Mutating a nanobody against a DUF2493 domain protein

The target is a DUF2493 domain-containing protein from Pseudomonadota bacteria. The nanobody is modelled against a site where a helix, neighbouring strands and the C-terminal loop form a largely hydrophobic surface with charged edges. All structures and binding effects described here, however plausible, are computed rather than measured.

Target sequence: MPVRIIVCGGRDYADRARVFEVLDKVHALRVIAEVIQGDAPGADSLAKEWAKARGIKHTDCPADLKSLGRRAGPVRNRYMLTLKPDGVVAFSGGRGTLDMCRAAQEAGVPVYRP

Starting nanobody, numbered sequentially along its chain: QGQLVESGGGLVQPGGSLRLSCADAGSTFSTNIMAWYRQAPGKERELVARIDFFDTTKYADFVKGRFTISRDNAKSTLYLQMNSLKPEDTAMYYCARRGLFTNPSDAYWGQGTRVTVSA

Modelled complex:
Amino acid sequence: MPVRIIVCGGRDYADRARVFEVLDKVHALRVIAEVIQGDAPGADSLAKEWAKARGIKHTDCPADLKSLGRRAGPVRNRYMLTLKPDGVVAFSGGRGTLDMCRAAQEAGVPVYRP
Amino acid sequence: QGQLVESGGGLVQPGGSLRLSCADAGSTFSTNIMAWYRQAPGKERELVARIDFFDTTKYADFVKGRFTISRDNAKSTLYLQMNSLKPEDTAMYYCARRGLFTNPSDAYWGQGTRVTVSA
Repeated sequence: MPVRIIVCGGRDYADRARVFEVLDKVHALRVIAEVIQGDAPGADSLAKEWAKARGIKHTDCPADLKSLGRRAGPVRNRYMLTLKPDGVVAFSGGRGTLDMCRAAQEAGVPVYRP
Repeated sequence: QGQLVESGGGLVQPGGSLRLSCADAGSTFSTNIMAWYRQAPGKERELVARIDFFDTTKYADFVKGRFTISRDNAKSTLYLQMNSLKPEDTAMYYCARRGLFTNPSDAYWGQGTRVTVSA
């Protein structure tokens, strides 16, 4: 069955080749139907770039920093989980990535850390 | 239904070494995430090491470079090389197999192999 995945990682994550290598392999093992990401710089943007390059649907879920301030990231991460993804791919990152992973675990959504 | 069969456990003196093996009879060995867990008497089962389908490894902090997880896809066999063994490493060691995007709690488990480290 095709999967819908959240991709996250650091805002300064820059290794495009690694993102493409990992997502290509995941796609080969479990056909990816949709990439859900937070539309931040770094890992999110590279995952979106991958989806575009492979003709795969992407869904952008930006944080509402103006309305929610510091809570914008955590709120956005939990919103992405309401979209009922099959898993999370978490590249190296900071506190926001850790929050995404913890939220996924609490929601029973598997996390793969390449 | 591929079974996981662990072997290589035994009694060893502190500072000694053991190599655990886990034979996977399943047809999808190379595409799974494989792991070793351990459970000491009276304690919860804990991750020791895992290896994914890129051969990327992760180790529990207590390993501190003493153990090495590896696999041989041609033989469908997972390994744990354990060096510098300590009495606190005494436990049942379990092989676990799970697919991408499954929770570790839903893994398929072997029956375990016993490791005893005592003077």

At the start, the nanobody's CDR1 touches target Leu29 through Thr31. In CDR2, Asp52 hydrogen-bonds to target Tyr112, while Phe53 and Phe54 lie against the helix. CDR3 reaches the helix, strands and loop through Leu100, Phe101 and Asn103. Each mutant is built from the best nanobody so far, the incumbent, and compared with it.

The first mutant changes Asp52 to Val and Phe101 to Trp. Predicted affinity falls sharply, and no reliable complex emerges. Valine cannot make the aspartate's hydrogen bond to target Tyr112, and tryptophan may be too bulky for the space Phe101 fills among target Val3, Ile5, Val26, Gly87 and Val89. Either could be responsible, and both are discarded.

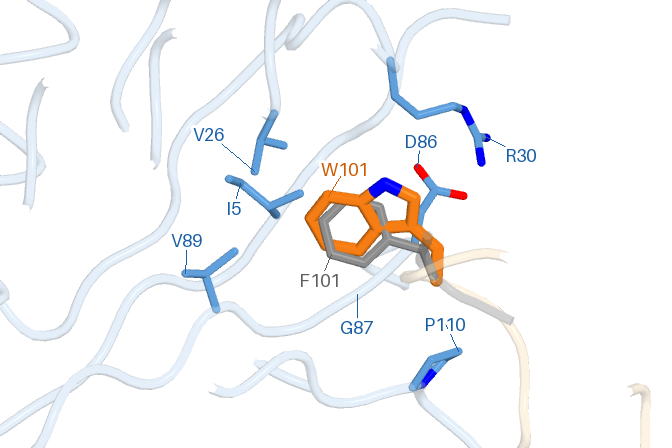
Phe101 to Trp is laid onto the earlier pose, with the old side chain gray, the new one orange, and target residues including Ile5, Val26 and Val89 blue. In every panel, a dashed line is a polar contact in that particular model; the discussion ignores those that don't recur across predictions.

Changing Asn32 to Ser and Phe54 to Leu is predicted to boost binding. Position 32 in CDR1 makes no stable target contact with either side chain. Leu54 keeps the phenylalanine's packing against target Val22 and Lys25 but drops Glu21, and nanobody Asn103 loses its packing on target Pro110. A smaller hydrophobe may suit the helix, though these contacts do not explain the gain. Both mutations enter the incumbent.

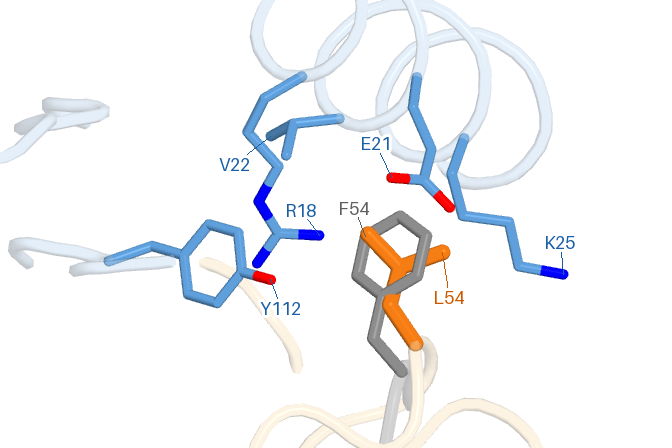
Phe54 to Leu is shown beside target Glu21, Val22 and Lys25.

With Asn103 to Phe and Pro104 to Glu in CDR3, predicted affinity rises. Asn103 by now only grazes target Gly108, Val109 and Pro110, whereas phenylalanine packs against them, and nanobody Phe101 gains contact with target Tyr112. Position 104 has no lasting contact before or after. Covering this nonpolar stretch of loop is a plausible benefit, but removing the proline could also matter. Both mutations are kept.

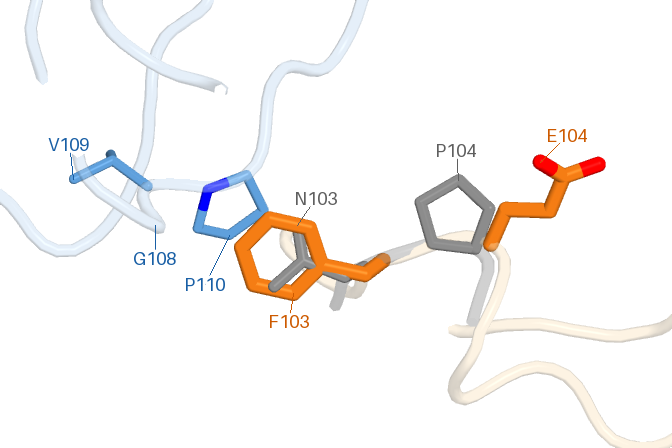
Asn103 to Phe and Pro104 to Glu appear with target Gly108, Val109 and Pro110.

The next mutant combines Asp52 to Trp with Phe103 to Ile, and the modelled interface deteriorates severely. The nanobody can no longer be placed with confidence. Tryptophan may crowd target Tyr112 where the small aspartate forms its hydrogen bond, and isoleucine may cover the target loop differently from the ring. The incumbent stays.

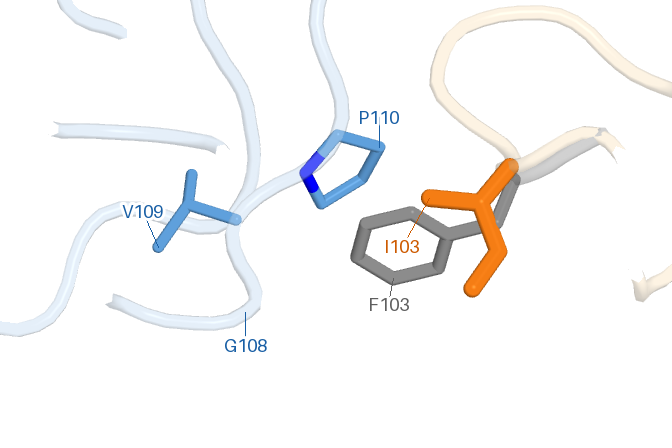
Phe103 to Ile is laid onto the earlier pose beside target Gly108, Val109 and Pro110.

Mutating Thr28 to Asp leaves predicted affinity about the same. Neither residue at this CDR1 position holds a contact with the target, so the added charge apparently finds no partner. It is not adopted.

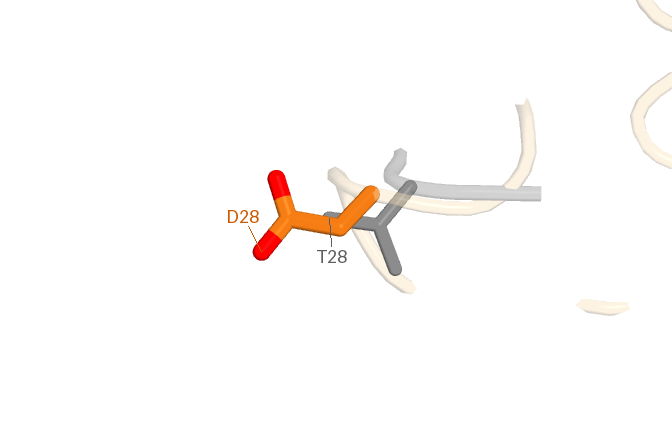
Thr28 to Asp is shown with no target residue near enough to draw.

For Ile33 to Met together with Phe101 to Tyr, the predicted effect is strongly negative, and the binding pose is uncertain. In the incumbent, Ile33 of CDR1 rests on target Tyr112, while Phe101 sits among target Ile5, Val26, Gly87, Val89, Pro110 and Tyr112. Burying tyrosine's hydroxyl in such nonpolar surroundings could be costly, and methionine may contribute too. Neither is kept.

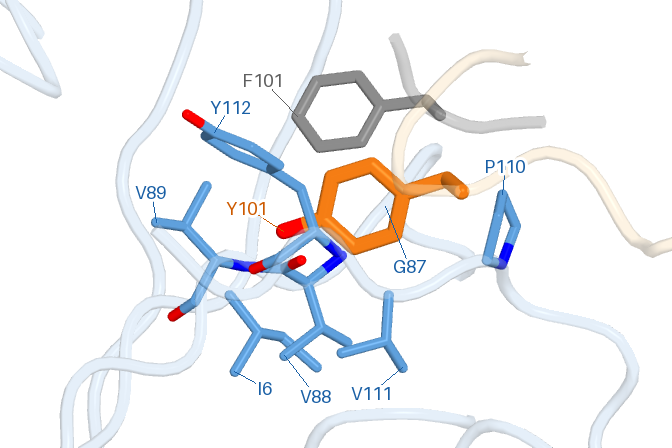
Phe101 to Tyr is laid onto the earlier pose near target Gly87, Val89, Pro110 and Tyr112.

Pairing Phe53 to Glu with Phe101 to Ile is predicted to diminish binding greatly, leaving no trustworthy model of the new contacts. Phe53 lies against target Lys25, Leu29 and Tyr112. Glutamate could in principle pair with the lysine, but it sacrifices a broad hydrophobic face, while isoleucine lacks the reach of Phe101. The incumbent is unchanged.

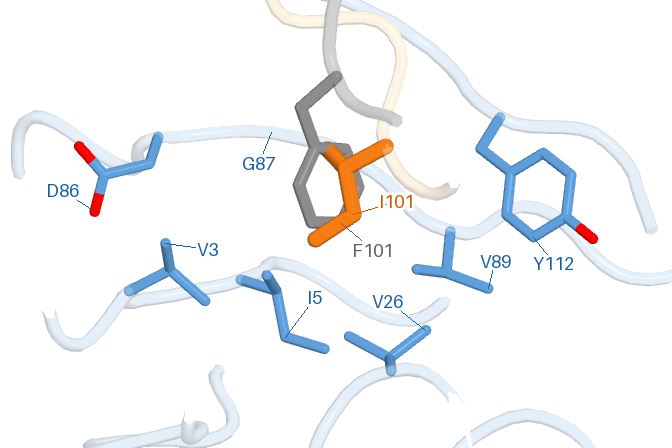
Phe101 to Ile is shown among target Ile5, Val26, Val89 and Tyr112.

When the mutations are Phe53 to Lys and Leu54 to Trp, predicted affinity decreases steeply, again without a dependable pose. Lysine would put a positive charge near target Lys25, and tryptophan may overfill the spot where leucine meets target Val22 and Lys25. Both are set aside.

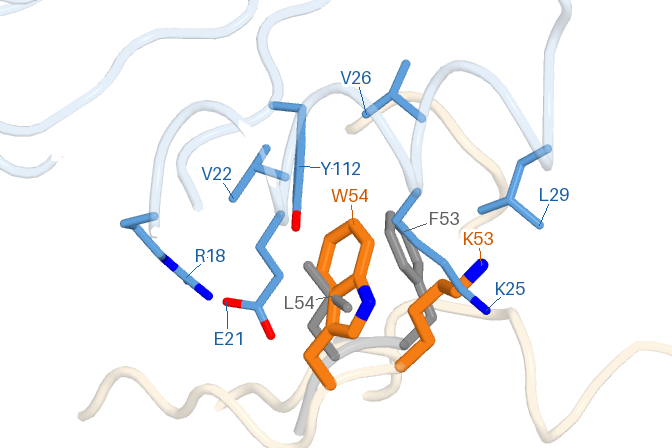
Leu54 to Trp and Phe53 to Lys are laid onto the earlier pose near target Val22, Lys25, Leu29 and Tyr112.

Next comes Gly99 to Ala in CDR3, and the modelled interface improves. Contacts offer no explanation, since neither residue steadily touches the target. Alanine allows fewer backbone conformations than glycine, so it may steady the loop that presents Leu100 and Phe101. This mutant becomes the incumbent.

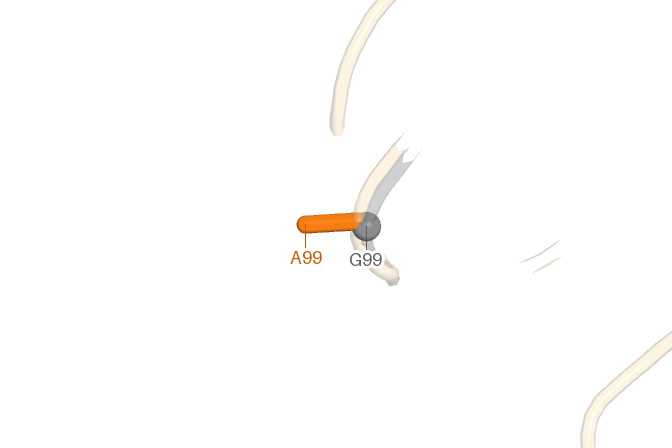
Gly99 to Ala is shown with no target residue near enough to draw.

Asp52 to Thr with Lys58 to Leu, both in CDR2, has a large negative predicted effect. Threonine still rests against target Tyr112 but loses the hydrogen bond, while position 58 makes no stable contact either way. The missing bond is the likelier cause, although the pair does not isolate it. The incumbent stands.

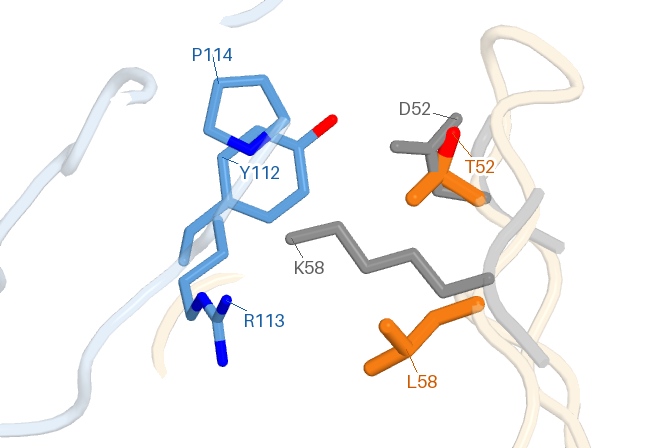
Asp52 to Thr and Lys58 to Leu appear with target Tyr112, Arg113 and Pro114.

With Phe53 to Ile and Phe101 to Leu, predicted affinity falls far below the incumbent's. Ile53 retains the contacts with target Lys25, Leu29 and Tyr112. Leu101, however, only brushes residues such as target Ile5, Gly87 and Tyr112, and loses Val26 and Val89. This suggests that the pocket needs the ring's size and shape as well as its hydrophobicity, though Ile53 may share the blame. The pair is dropped.

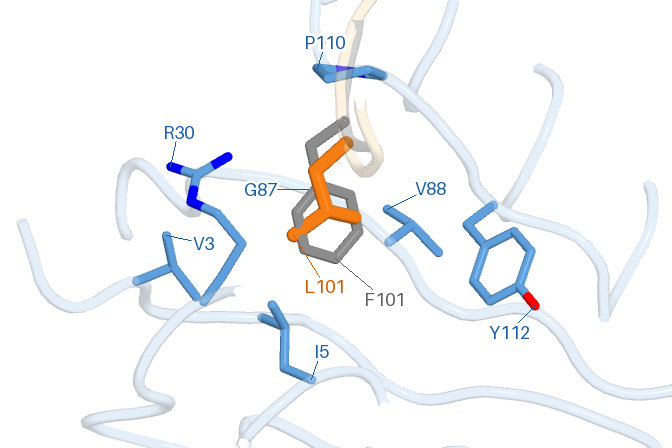
Phe101 to Leu is shown near target Ile5, Gly87, Pro110 and Tyr112.

Changing Lys58 to Trp has an essentially neutral predicted effect. Tryptophan, like lysine, finds no lasting target contact, and a hydrogen bond from nanobody Arg50 to the backbone of target Arg113 disappears without evident net cost. Lys58 stays but seems dispensable, which adds to the suspicion that Asp52 to Thr drives the earlier loss.

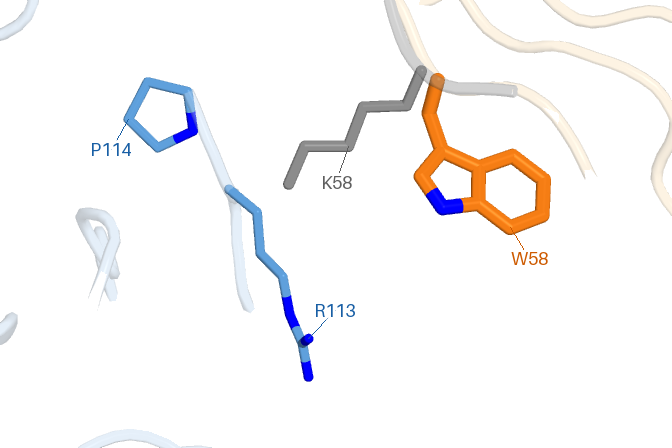
Lys58 to Trp is shown with target Arg113 and Pro114.

After Phe103 to Leu, predicted affinity holds roughly level. Leucine keeps the packing on target Pro110 but gives up Gly108 and Val109, and nanobody Phe101 loses its contact with target Tyr112. An aromatic ring therefore seems optional at position 103. With no clear gain, the incumbent retains phenylalanine.

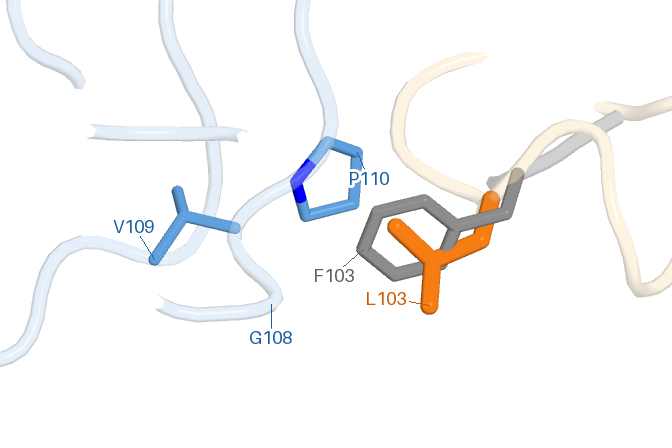
Phe103 to Leu appears beside target Gly108, Val109 and Pro110.

Combining Thr56 to Glu with Leu100 to Asp is predicted to diminish binding drastically, and no convincing complex is found. In the incumbent, Thr56 of CDR2 hydrogen-bonds to target Arg18, and Leu100 nestles against target Val26 and Tyr112. Glutamate might suit an arginine but is longer than threonine, and aspartate would bring charge into a hydrophobic contact. The latter looks more damaging, though the effects cannot be separated. Neither goes forward.

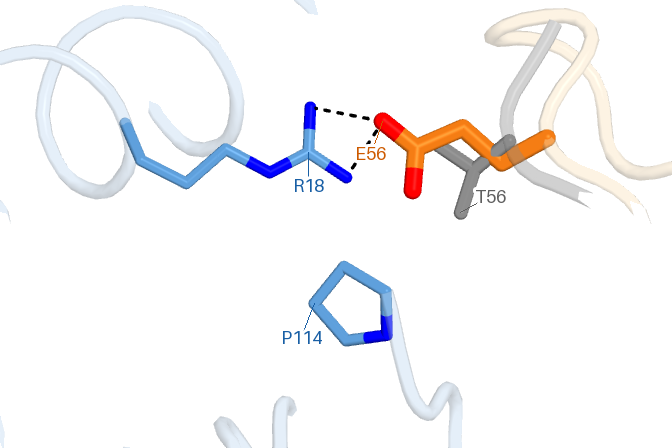
Thr56 to Glu is shown with target Arg18 and Pro114.

When Ile33 to Met is made alone, predicted affinity decreases. Both side chains touch target Tyr112, so the difference may lie in the firmer support of branched isoleucine, which is retained. The loss is milder than when Phe101 to Tyr accompanies it in the earlier background, suggesting that the tyrosine carries its own cost.

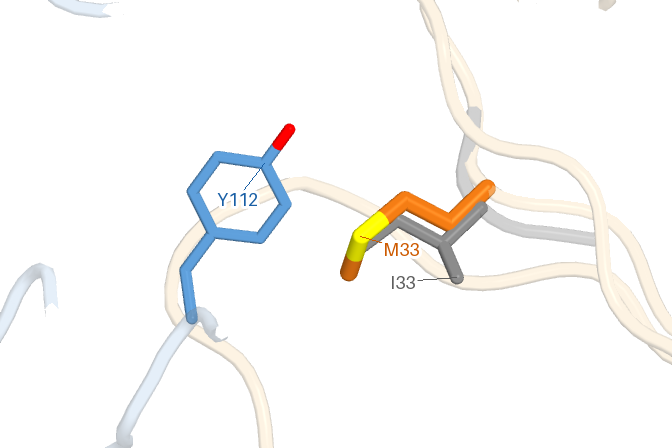
Ile33 to Met is shown beside target Tyr112.

With Arg98 to Gly and Phe103 to Leu, the modelled interface deteriorates greatly, and the pose becomes unreliable. Leu103 alone is tolerated in this same incumbent, which implicates Gly98, by itself or in combination. Arg98 has no stable target contact, so it may instead support the shape of CDR3, which glycine would loosen. The mutant is rejected.

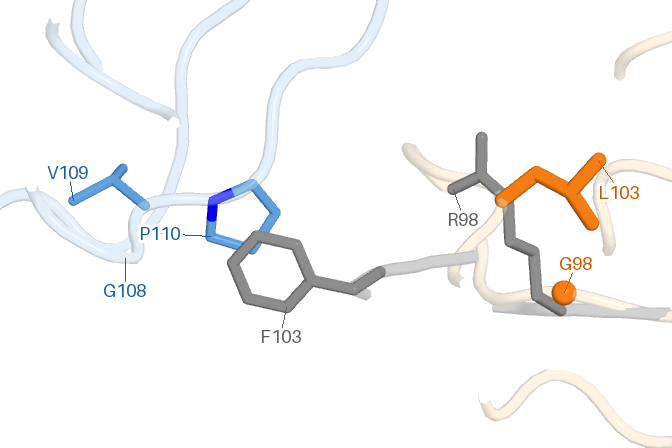
Phe103 to Leu and Arg98 to Gly are laid onto the earlier pose with target Gly108, Val109 and Pro110.

The best design overall carries Asn32 to Ser, Phe54 to Leu, Gly99 to Ala, Asn103 to Phe and Pro104 to Glu. Its predicted binding is far better than the starting nanobody's, and its interface is modelled with confidence.

Final sequence: QGQLVESGGGLVQPGGSLRLSCADAGSTFSTSIMAWYRQAPGKERELVARIDFLDTTKYADFVKGRFTISRDNAKSTLYLQMNSLKPEDTAMYYCARRALFTFESDAYWGQGTRVTVSA

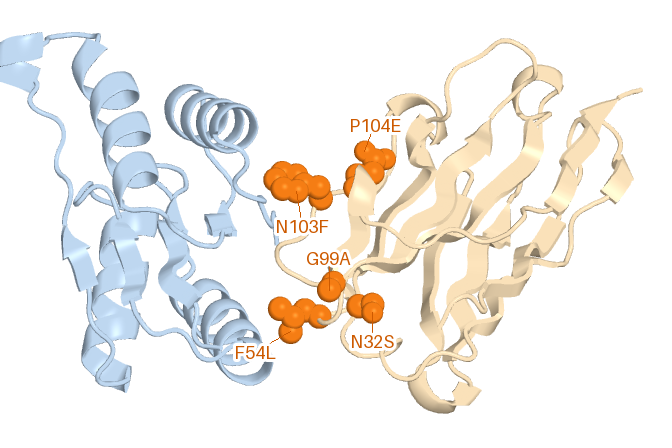
The whole final complex shows the target in pale blue and the nanobody in pale orange, with side chains that differ from the start as orange spheres.

For this target, the predictions favor a hydrophobic core with precisely placed polar contacts. They favor phenylalanine at binder position 101, against target Ile5, Val26, Gly87 and Val89, and they surround target Tyr112 with branched Ile33, hydrogen-bonding Asp52 and hydrophobic Phe53 and Leu100. At the edges, leucine at 54 suits the helix, phenylalanine or leucine at 103 suits the loop, and Thr56 offers a hydrogen bond to target Arg18. Within CDR3, alanine is preferred to glycine at 99, and Arg98 is best retained.

The predictions argue against charges at 53 or 100, losing the hydrogen bond at 52, introducing glycine at 98, and making 101 larger, smaller or more polar. Those warnings come from paired mutations, so each is less certain than a result from a single change.